# Editing a minibinder against a carrier domain

The binder in this study covers a largely helical face of a carrier domain-containing protein from unclassified Verrucomicrobiota. Methionine, isoleucine and valine side chains give this surface a greasy middle, while acidic residues and loops line its edges.

The target sequence, which may be one domain of the full protein: MTNTAQRVRELAAEEFQVSANEVQPTSGPEDIKGWDSTAHMRLMARIEETFSVSLDIEEIVEMVTIQAIIDTIKAKIGKS

The starting minibinder, 94 residues long: SPVTEEDLKELIRRAREAYDSGNPTFIQVIKLFREARSLLEGHFSSDAFDEFLKEAFKSTDPGAVDLMLLKVLLDFLEQVSEEGIEDYLAARAQ

Structure prediction before any mutation:
Amino acid sequence: MTNTAQRVRELAAEEFQVSANEVQPTSGPEDIKGWDSTAHMRLMARIEETFSVSLDIEEIVEMVTIQAIIDTIKAKIGKS
Amino acid sequence: SPVTEEDLKELIRRAREAYDSGNPTFIQVIKLFREARSLLEGHFSSDAFDEFLKEAFKSTDPGAVDLMLLKVLLDFLEQVSEEGIEDYLAARAQ
Repeated sequence: MTNTAQRVRELAAEEFQVSANEVQPTSGPEDIKGWDSTAHMRLMARIEETFSVSLDIEEIVEMVTIQAIIDTIKAKIGKS
Repeated sequence: SPVTEEDLKELIRRAREAYDSGNPTFIQVIKLFREARSLLEGHFSSDAFDEFLKEAFKSTDPGAVDLMLLKVLLDFLEQVSEEGIEDYLAARAQ
């Protein structure tokens, strides 16, 4: 598990108020009950701060599995 | 194409129906956004989305966030419909 992947799982577990073992790469809002609109937006804000990236709405609405979140972050930090 | 215009009109109808219900779920909202993004080949751009992000970070009410997302999506899709989806996509094919 990459450092980015581990950090994303920790942030998601905190914002969705679930244990880390409930946060799997394929997990999405259908799988995690605490993953509502407010939690999603808070997670996006924490990702921007933690990884020093800027997210637009097109990215935010597609970041709906843990793997999609990880992939988006890696793509953005890889371009710096 | 005539099929793409019909697909857009149907998506607007479904988004309007969800908005008018007053109680859409986050999953419904996400599905509508993903369908819109797919139909528009990923060409999402609107100043309304930036304003939404500013307001969404202030809200503690998930229901209000879901309705704000749908309203922004509807306004955007209706703008695309007014422009004509073929013209919209052609202008952004670069």

Binder helix 2 reaches from target P29 across to V61 and E62. Helix 3 lies against target M41, A45, I57 and I60, and helix 4 meets target D36 and S37.

Each trial edits the best design so far, called the parent, and is compared with it. All structures and outcomes here come from computation, and none has been checked at the bench.

## 1. What does D66N do in binder helix 4?

Prediction: The modelled interface improves. N66 keeps the hydrogen bond that D66 makes to target S37, while binder P62 gains a backbone hydrogen bond to S37 and binder L53 meets target I57. A neutral amide may suit a site close to the acidic target D36. The edit is carried forward.

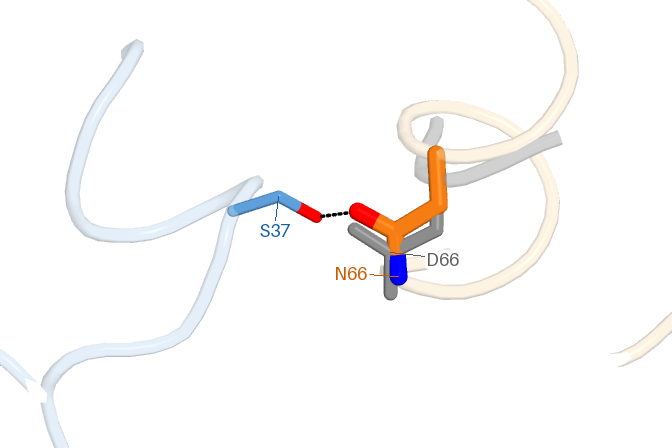
D66N beside target S37, with the old side chain in gray, the new one in orange and target residues in blue. In every panel, a dashed line is a polar contact in that particular model; some don't hold up in repeat predictions, and the text doesn't count them.

## 2. How do F26Q, F44N and F57I fare together?

Prediction: The calculation strongly disfavors them. In the parent, binder F26 rests against target P29, D36, S37 and H40, F44 against target E58, and F57 against target M41 and A45. With all three rings gone, the variant cannot be placed reliably, so the loss cannot be traced to one edit.

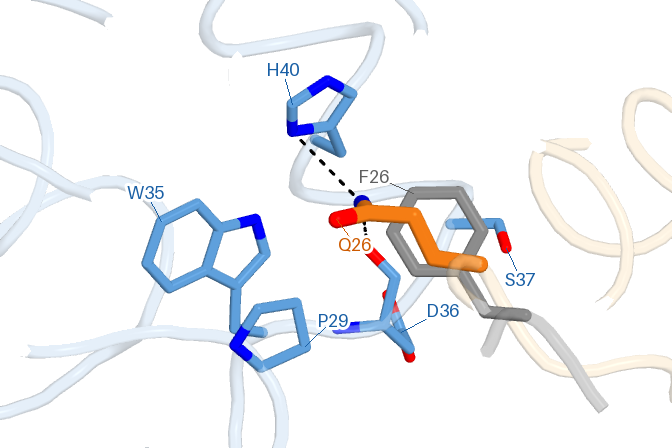
F26Q with target P29, W35, D36, S37 and H40.

## 3. What happens with R37A in binder helix 2?

Prediction: The outcome is essentially unchanged. In this parent, R37 forms a salt bridge with target E58, whereas alanine only grazes target E62. Binder L53 also loses touch with target I57. The salt bridge appears dispensable, perhaps because water competes well for charges at an interface's edge. The parent stays.

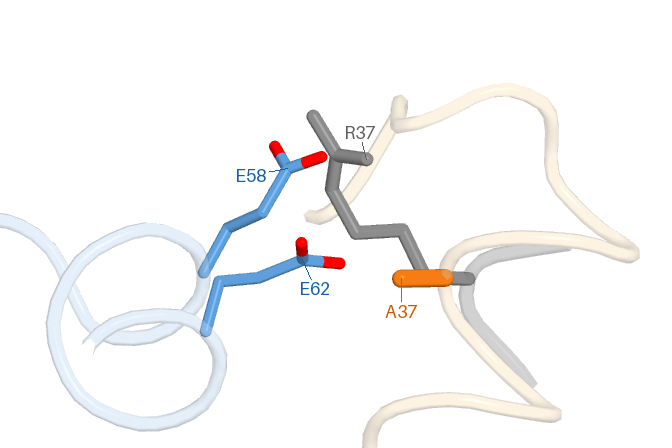
R37A near target E58 and E62.

## 4. What comes of F26N, R37E and A56M?

Prediction: This variant comes out far behind, with no dependable binding arrangement. It removes the F26 ring from its site by target P29 and H40, puts an acid where R37 pairs with target E58, and enlarges a helix 3 residue that just reaches target M41. Lost packing, repulsion or crowding could each contribute.

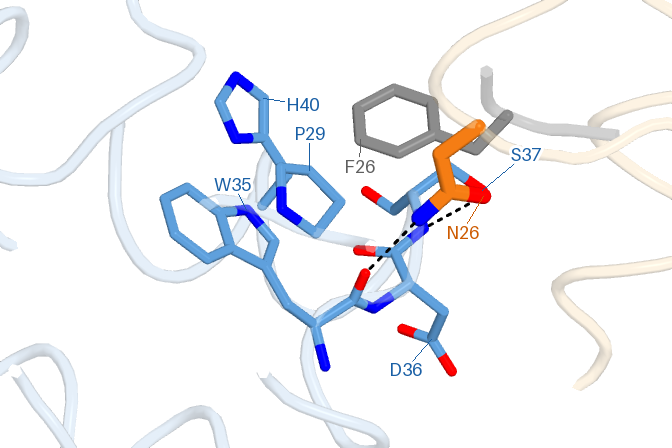
F26N with target P29, W35, D36, S37 and H40.

## 5. How does the binder respond to F57G and P62L?

Prediction: The modelled interface deteriorates sharply, leaving the binder's position uncertain. Glycine offers nothing to cover target M41 and A45, and tends to loosen a helix. Leucine replaces a helix 4 proline that sits against target D36 and T38 and hydrogen-bonds to S37 through its backbone. Either change could be costly.

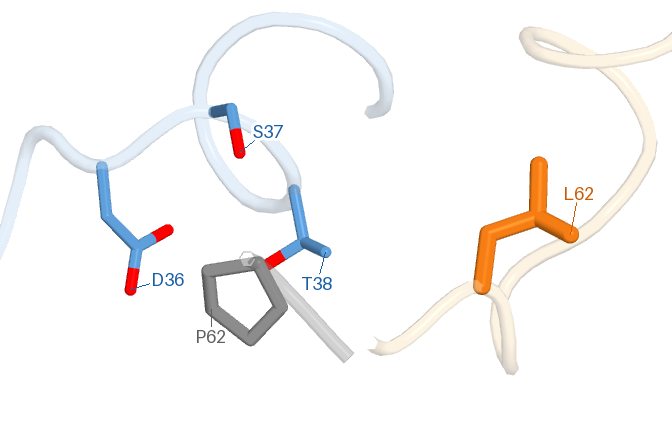
P62L near target D36, S37 and T38, with the variant laid onto the earlier design's pose.

## 6. What is the effect of F26L, D61S and V65T?

Prediction: They are predicted to weaken binding greatly, and no trustworthy complex emerges. Leucine is hydrophobic but lacks the flat face that F26 presents to target P29 and H40. Threonine adds polarity where binder V65 meets target S37, while loop residue D61 only brushes target T38 to begin with. Chemically modest changes need not be harmless in combination.

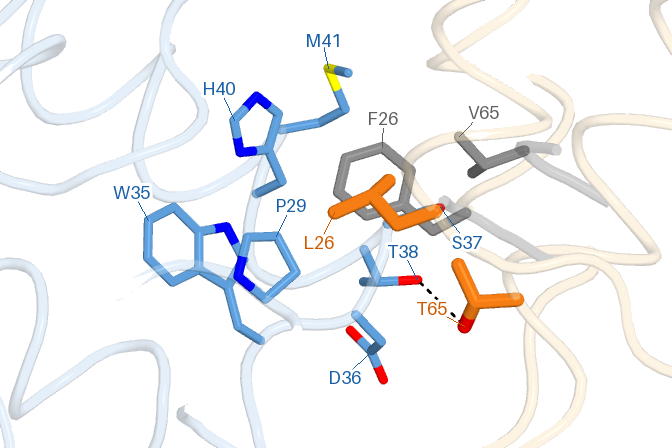
F26L and V65T with target P29, W35, D36, S37, T38, H40 and M41.

## 7. Where do F57L, S59H and V65Y lead?

Prediction: The trio is heavily disfavored, and the model settles on no clear placement. Leucine reduces the side chain covering target M41 and A45, and histidine enlarges a loop residue at the fringe of target T38. Tyrosine may be too bulky for valine's place against target S37, though this trial cannot isolate that.

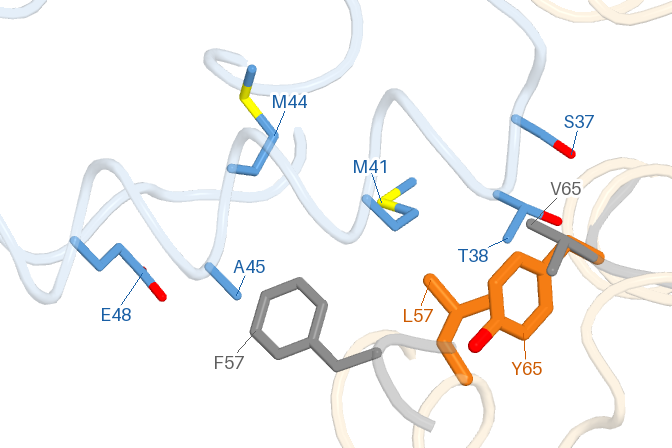
V65Y and F57L with target S37, T38, M41, M44, A45 and E48.

## 8. What do F57K and L69F do in helices 3 and 4?

Prediction: The pair comes out ahead. K57 still lies along target M41 and A45, and its charged tip adds a salt bridge to target E48. Binder L69 hardly reaches target I57, but F69 settles against M41. Binder I30 and V65 also pick up target V61 and T38, respectively.

Lysine's hydrocarbon stem and charged end seem suited to the border between greasy and acidic surface, although the ring at 69 could equally explain the gain. Both edits enter the parent.

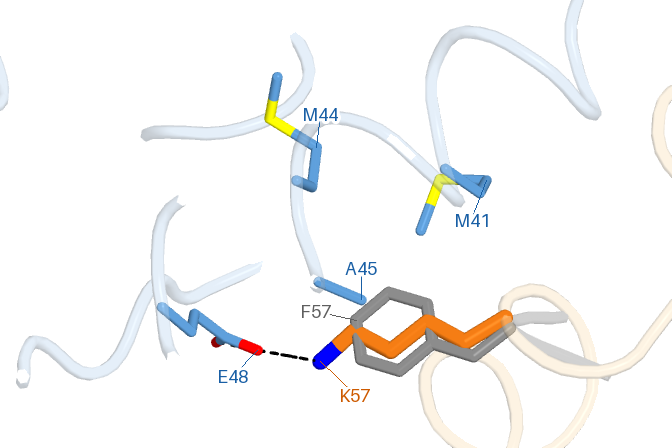
F57K with target M41, M44, A45 and E48.

## 9. How do G42N and K57W compare with the parent?

Prediction: They come out behind. W57 spreads over target M41, M44, A45, E48 and I60 but cannot form lysine's salt bridge. In the loop, N42 loses glycine's faint contact with target E58. Binder R34 also lets go of target E62, and F44 of target I57. Covering more surface at one position does not guarantee a better interface.

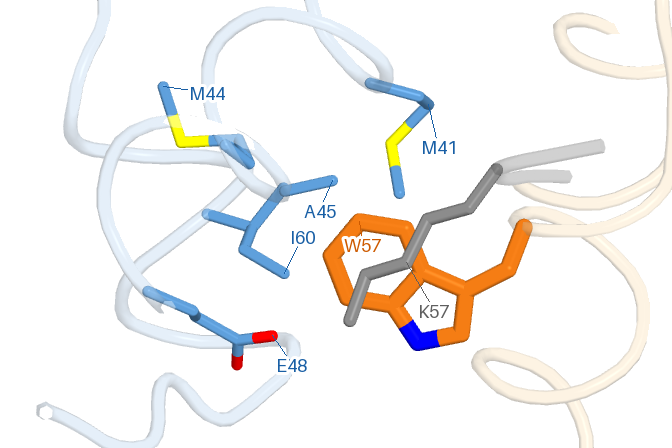
K57W with target M41, M44, A45, E48 and I60.

## 10. What follows from R34M, F44M and P62F?

Prediction: The calculation disfavors them by a wide margin. M34 gives up arginine's salt bridge to target E62, and M44 keeps only a trace of the loop's hold on target I57 and E58. F62 engages target T38 in place of proline's wider contact with D36, S37 and T38. Binder K57 comes off target M41 and A45 too, suggesting a shift across the interface.

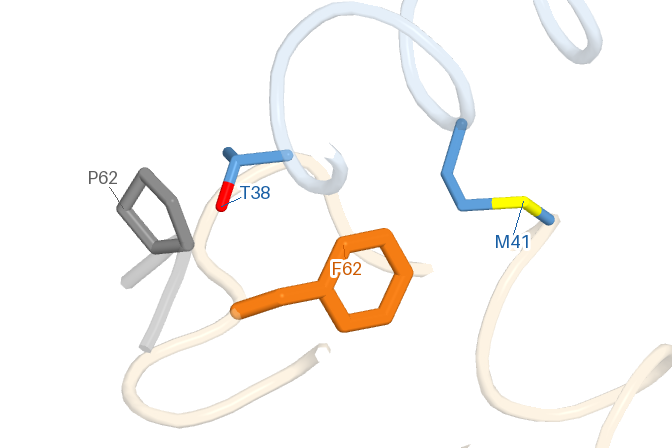
P62F near target T38 and M41, with the old binder laid onto the new pose.

## 11. What do N23D and K57R change?

Prediction: The variant is about level with the parent, which is retained. Binder loop position 23 has no lasting contact with the target as either residue. R57 keeps the salt bridge to target E48 but loses the packing against M41 and A45. A positive charge may therefore matter more here than the exact fit of the stem.

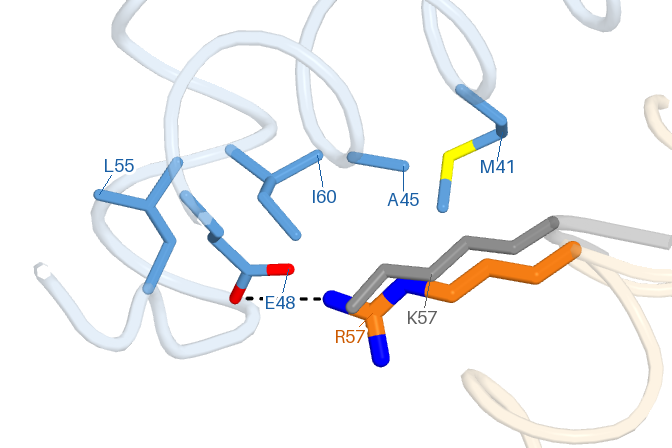
K57R with target M41, A45, E48, L55 and I60.

## 12. How do I27R, R37H and P62F play out?

Prediction: The modelled interface gets much worse. R27 gains a salt bridge to target E30 but leaves target P29, and H37 loses arginine's salt bridge to target E62. F62 only skims target S37 and T38, without proline's backbone hydrogen bond. Since R37A was tolerated earlier, suspicion falls more on binder positions 27 and 62.

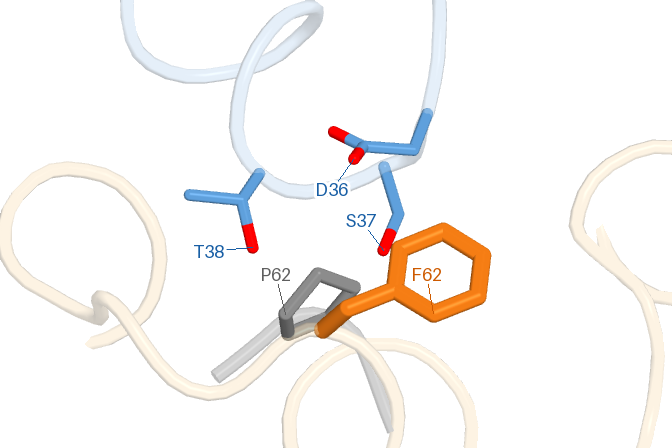
P62F with target D36, S37 and T38.

## 13. What is the result of F26E, G42D and V65A?

Prediction: Binding is predicted to weaken severely, and the complex is too uncertain to read new contacts from. The edits put acids near target D36 and E58, where repulsion is plausible. They also remove the F26 ring and trim binder V65, which rests on target S37 and T38.

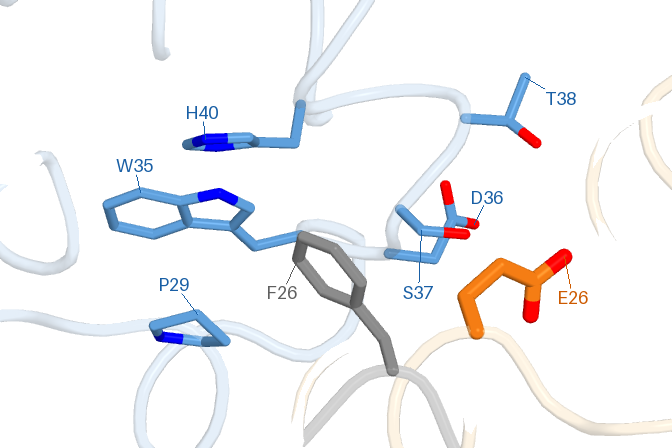
F26E with target P29, W35, D36, S37, T38 and H40.

## 14. What do I27M, F44Y and F49Q bring about?

Prediction: The calculation favors this combination. M27 keeps isoleucine's contacts with target P29 and E30. Y44 stays against target I57 and E58, though the backbone hydrogen bond to E58 goes. In helix 3, Q49 retains contact with target I57, adds D56 and hydrogen-bonds to the I57 backbone, which a phenylalanine side chain cannot do.

Binder F69 now also reaches target I60 and V61, while binder I30, R34 and R37 shed some contacts. The new hydrogen bond is a plausible benefit, but no edit is tested alone. All three are carried forward.

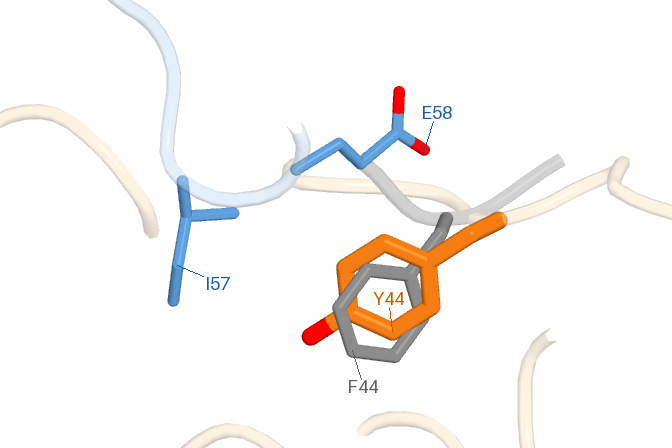
F44Y beside target I57 and E58.

## 15. How do D61N and F69S affect the design?

Prediction: The variant falls far behind. Binder position 61 touches target T38 only lightly either way. F69, however, spans target M41, I57, I60 and V61, and serine holds none of them. Uncovering this hydrophobic patch is the likelier cause, and a new salt bridge from binder R37 to target E58 does not compensate.

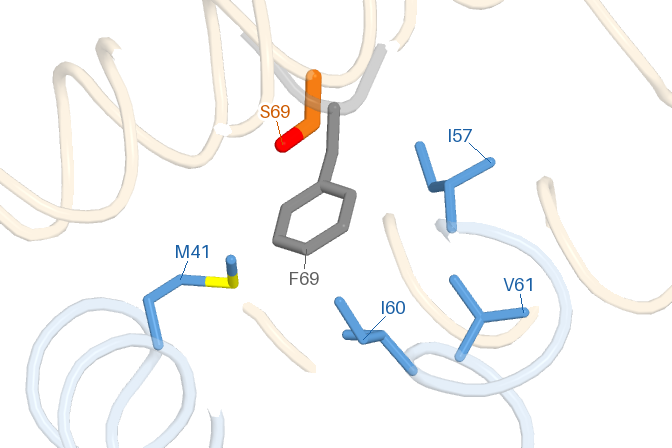
F69S with target M41, I57, I60 and V61.

## 16. What does R37K do in binder helix 2?

Prediction: There is little to choose between the two. Lysine lies against target E62, as arginine does, and adds a salt bridge to it. Together with R37A, this suggests that ion pairs at this position contribute little. R37 stays.

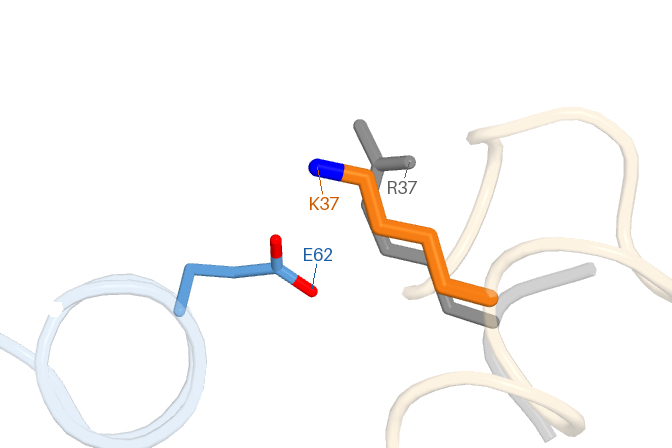
R37K beside target E62.

## 17. What does F26N do on its own?

Prediction: It is predicted to weaken binding substantially. N26 hydrogen-bonds to the backbone of target W35 but abandons the ring's contacts with P29, D36, S37 and H40. Binder P62 also loses its hydrogen bond to target S37, and F69 its contact with target I60. This single edit suggests that the ring helps seat the whole binder, consistent with the poor showing of every variant that replaces it.

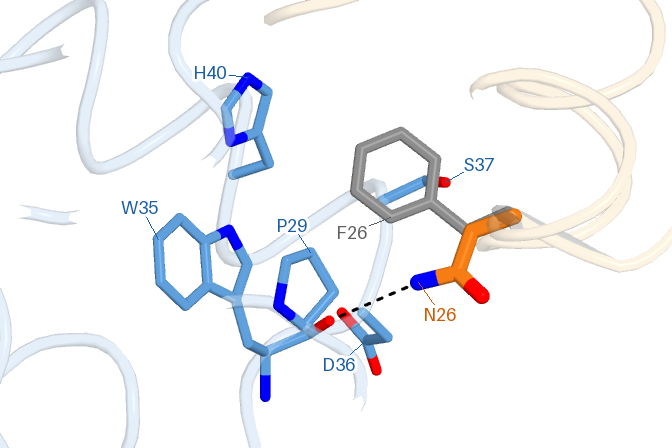
F26N with target P29, W35, D36, S37 and H40.

## The final design and the target's preferences

The best design is the one from trial 14, carrying I27M, F44Y, F49Q, F57K, D66N and L69F. It comes out far ahead of the start in the prediction, and its interface is modelled with confidence.

The final sequence: SPVTEEDLKELIRRAREAYDSGNPTFMQVIKLFREARSLLEGHYSSDAQDEFLKEAKKSTDPGAVNLMFLKVLLDFLEQVSEEGIEDYLAARAQ

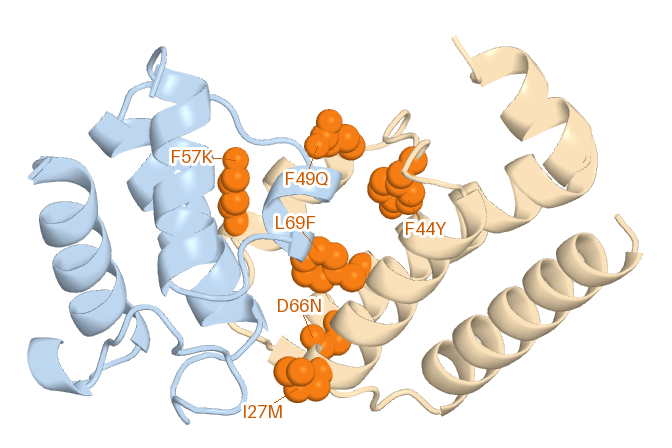
The final complex, with the target in pale blue, the binder in pale orange and side chains that differ from the start as orange spheres.

The predictions favor two aromatic anchors on the binder: F26 against target P29, D36, S37 and H40, and F69 over target M41, I57, I60 and V61. The evidence is most direct for F26. Binder I30, F33, F52, L53 and V72 supply further hydrophobic cover around target I57, I60, V61 and V64.

Around this core, the favored designs have a neutral hydrogen-bonding amide at binder 66 for target S37, and a long, positive side chain at binder 57 for target E48. Glutamine at 49 reaches the target I57 backbone, alongside an aromatic residue at 44 and methionine at 27, although these three are supported only as a group. Binder 37 accepts alanine or lysine with little change.

The calculations argue against small polar residues at either anchor, and against trading packing for an isolated hydrogen bond or salt bridge. They also favor keeping compact P62 and V65 against target D36 to T38, since every variant that changes either does much worse, albeit always with other edits present.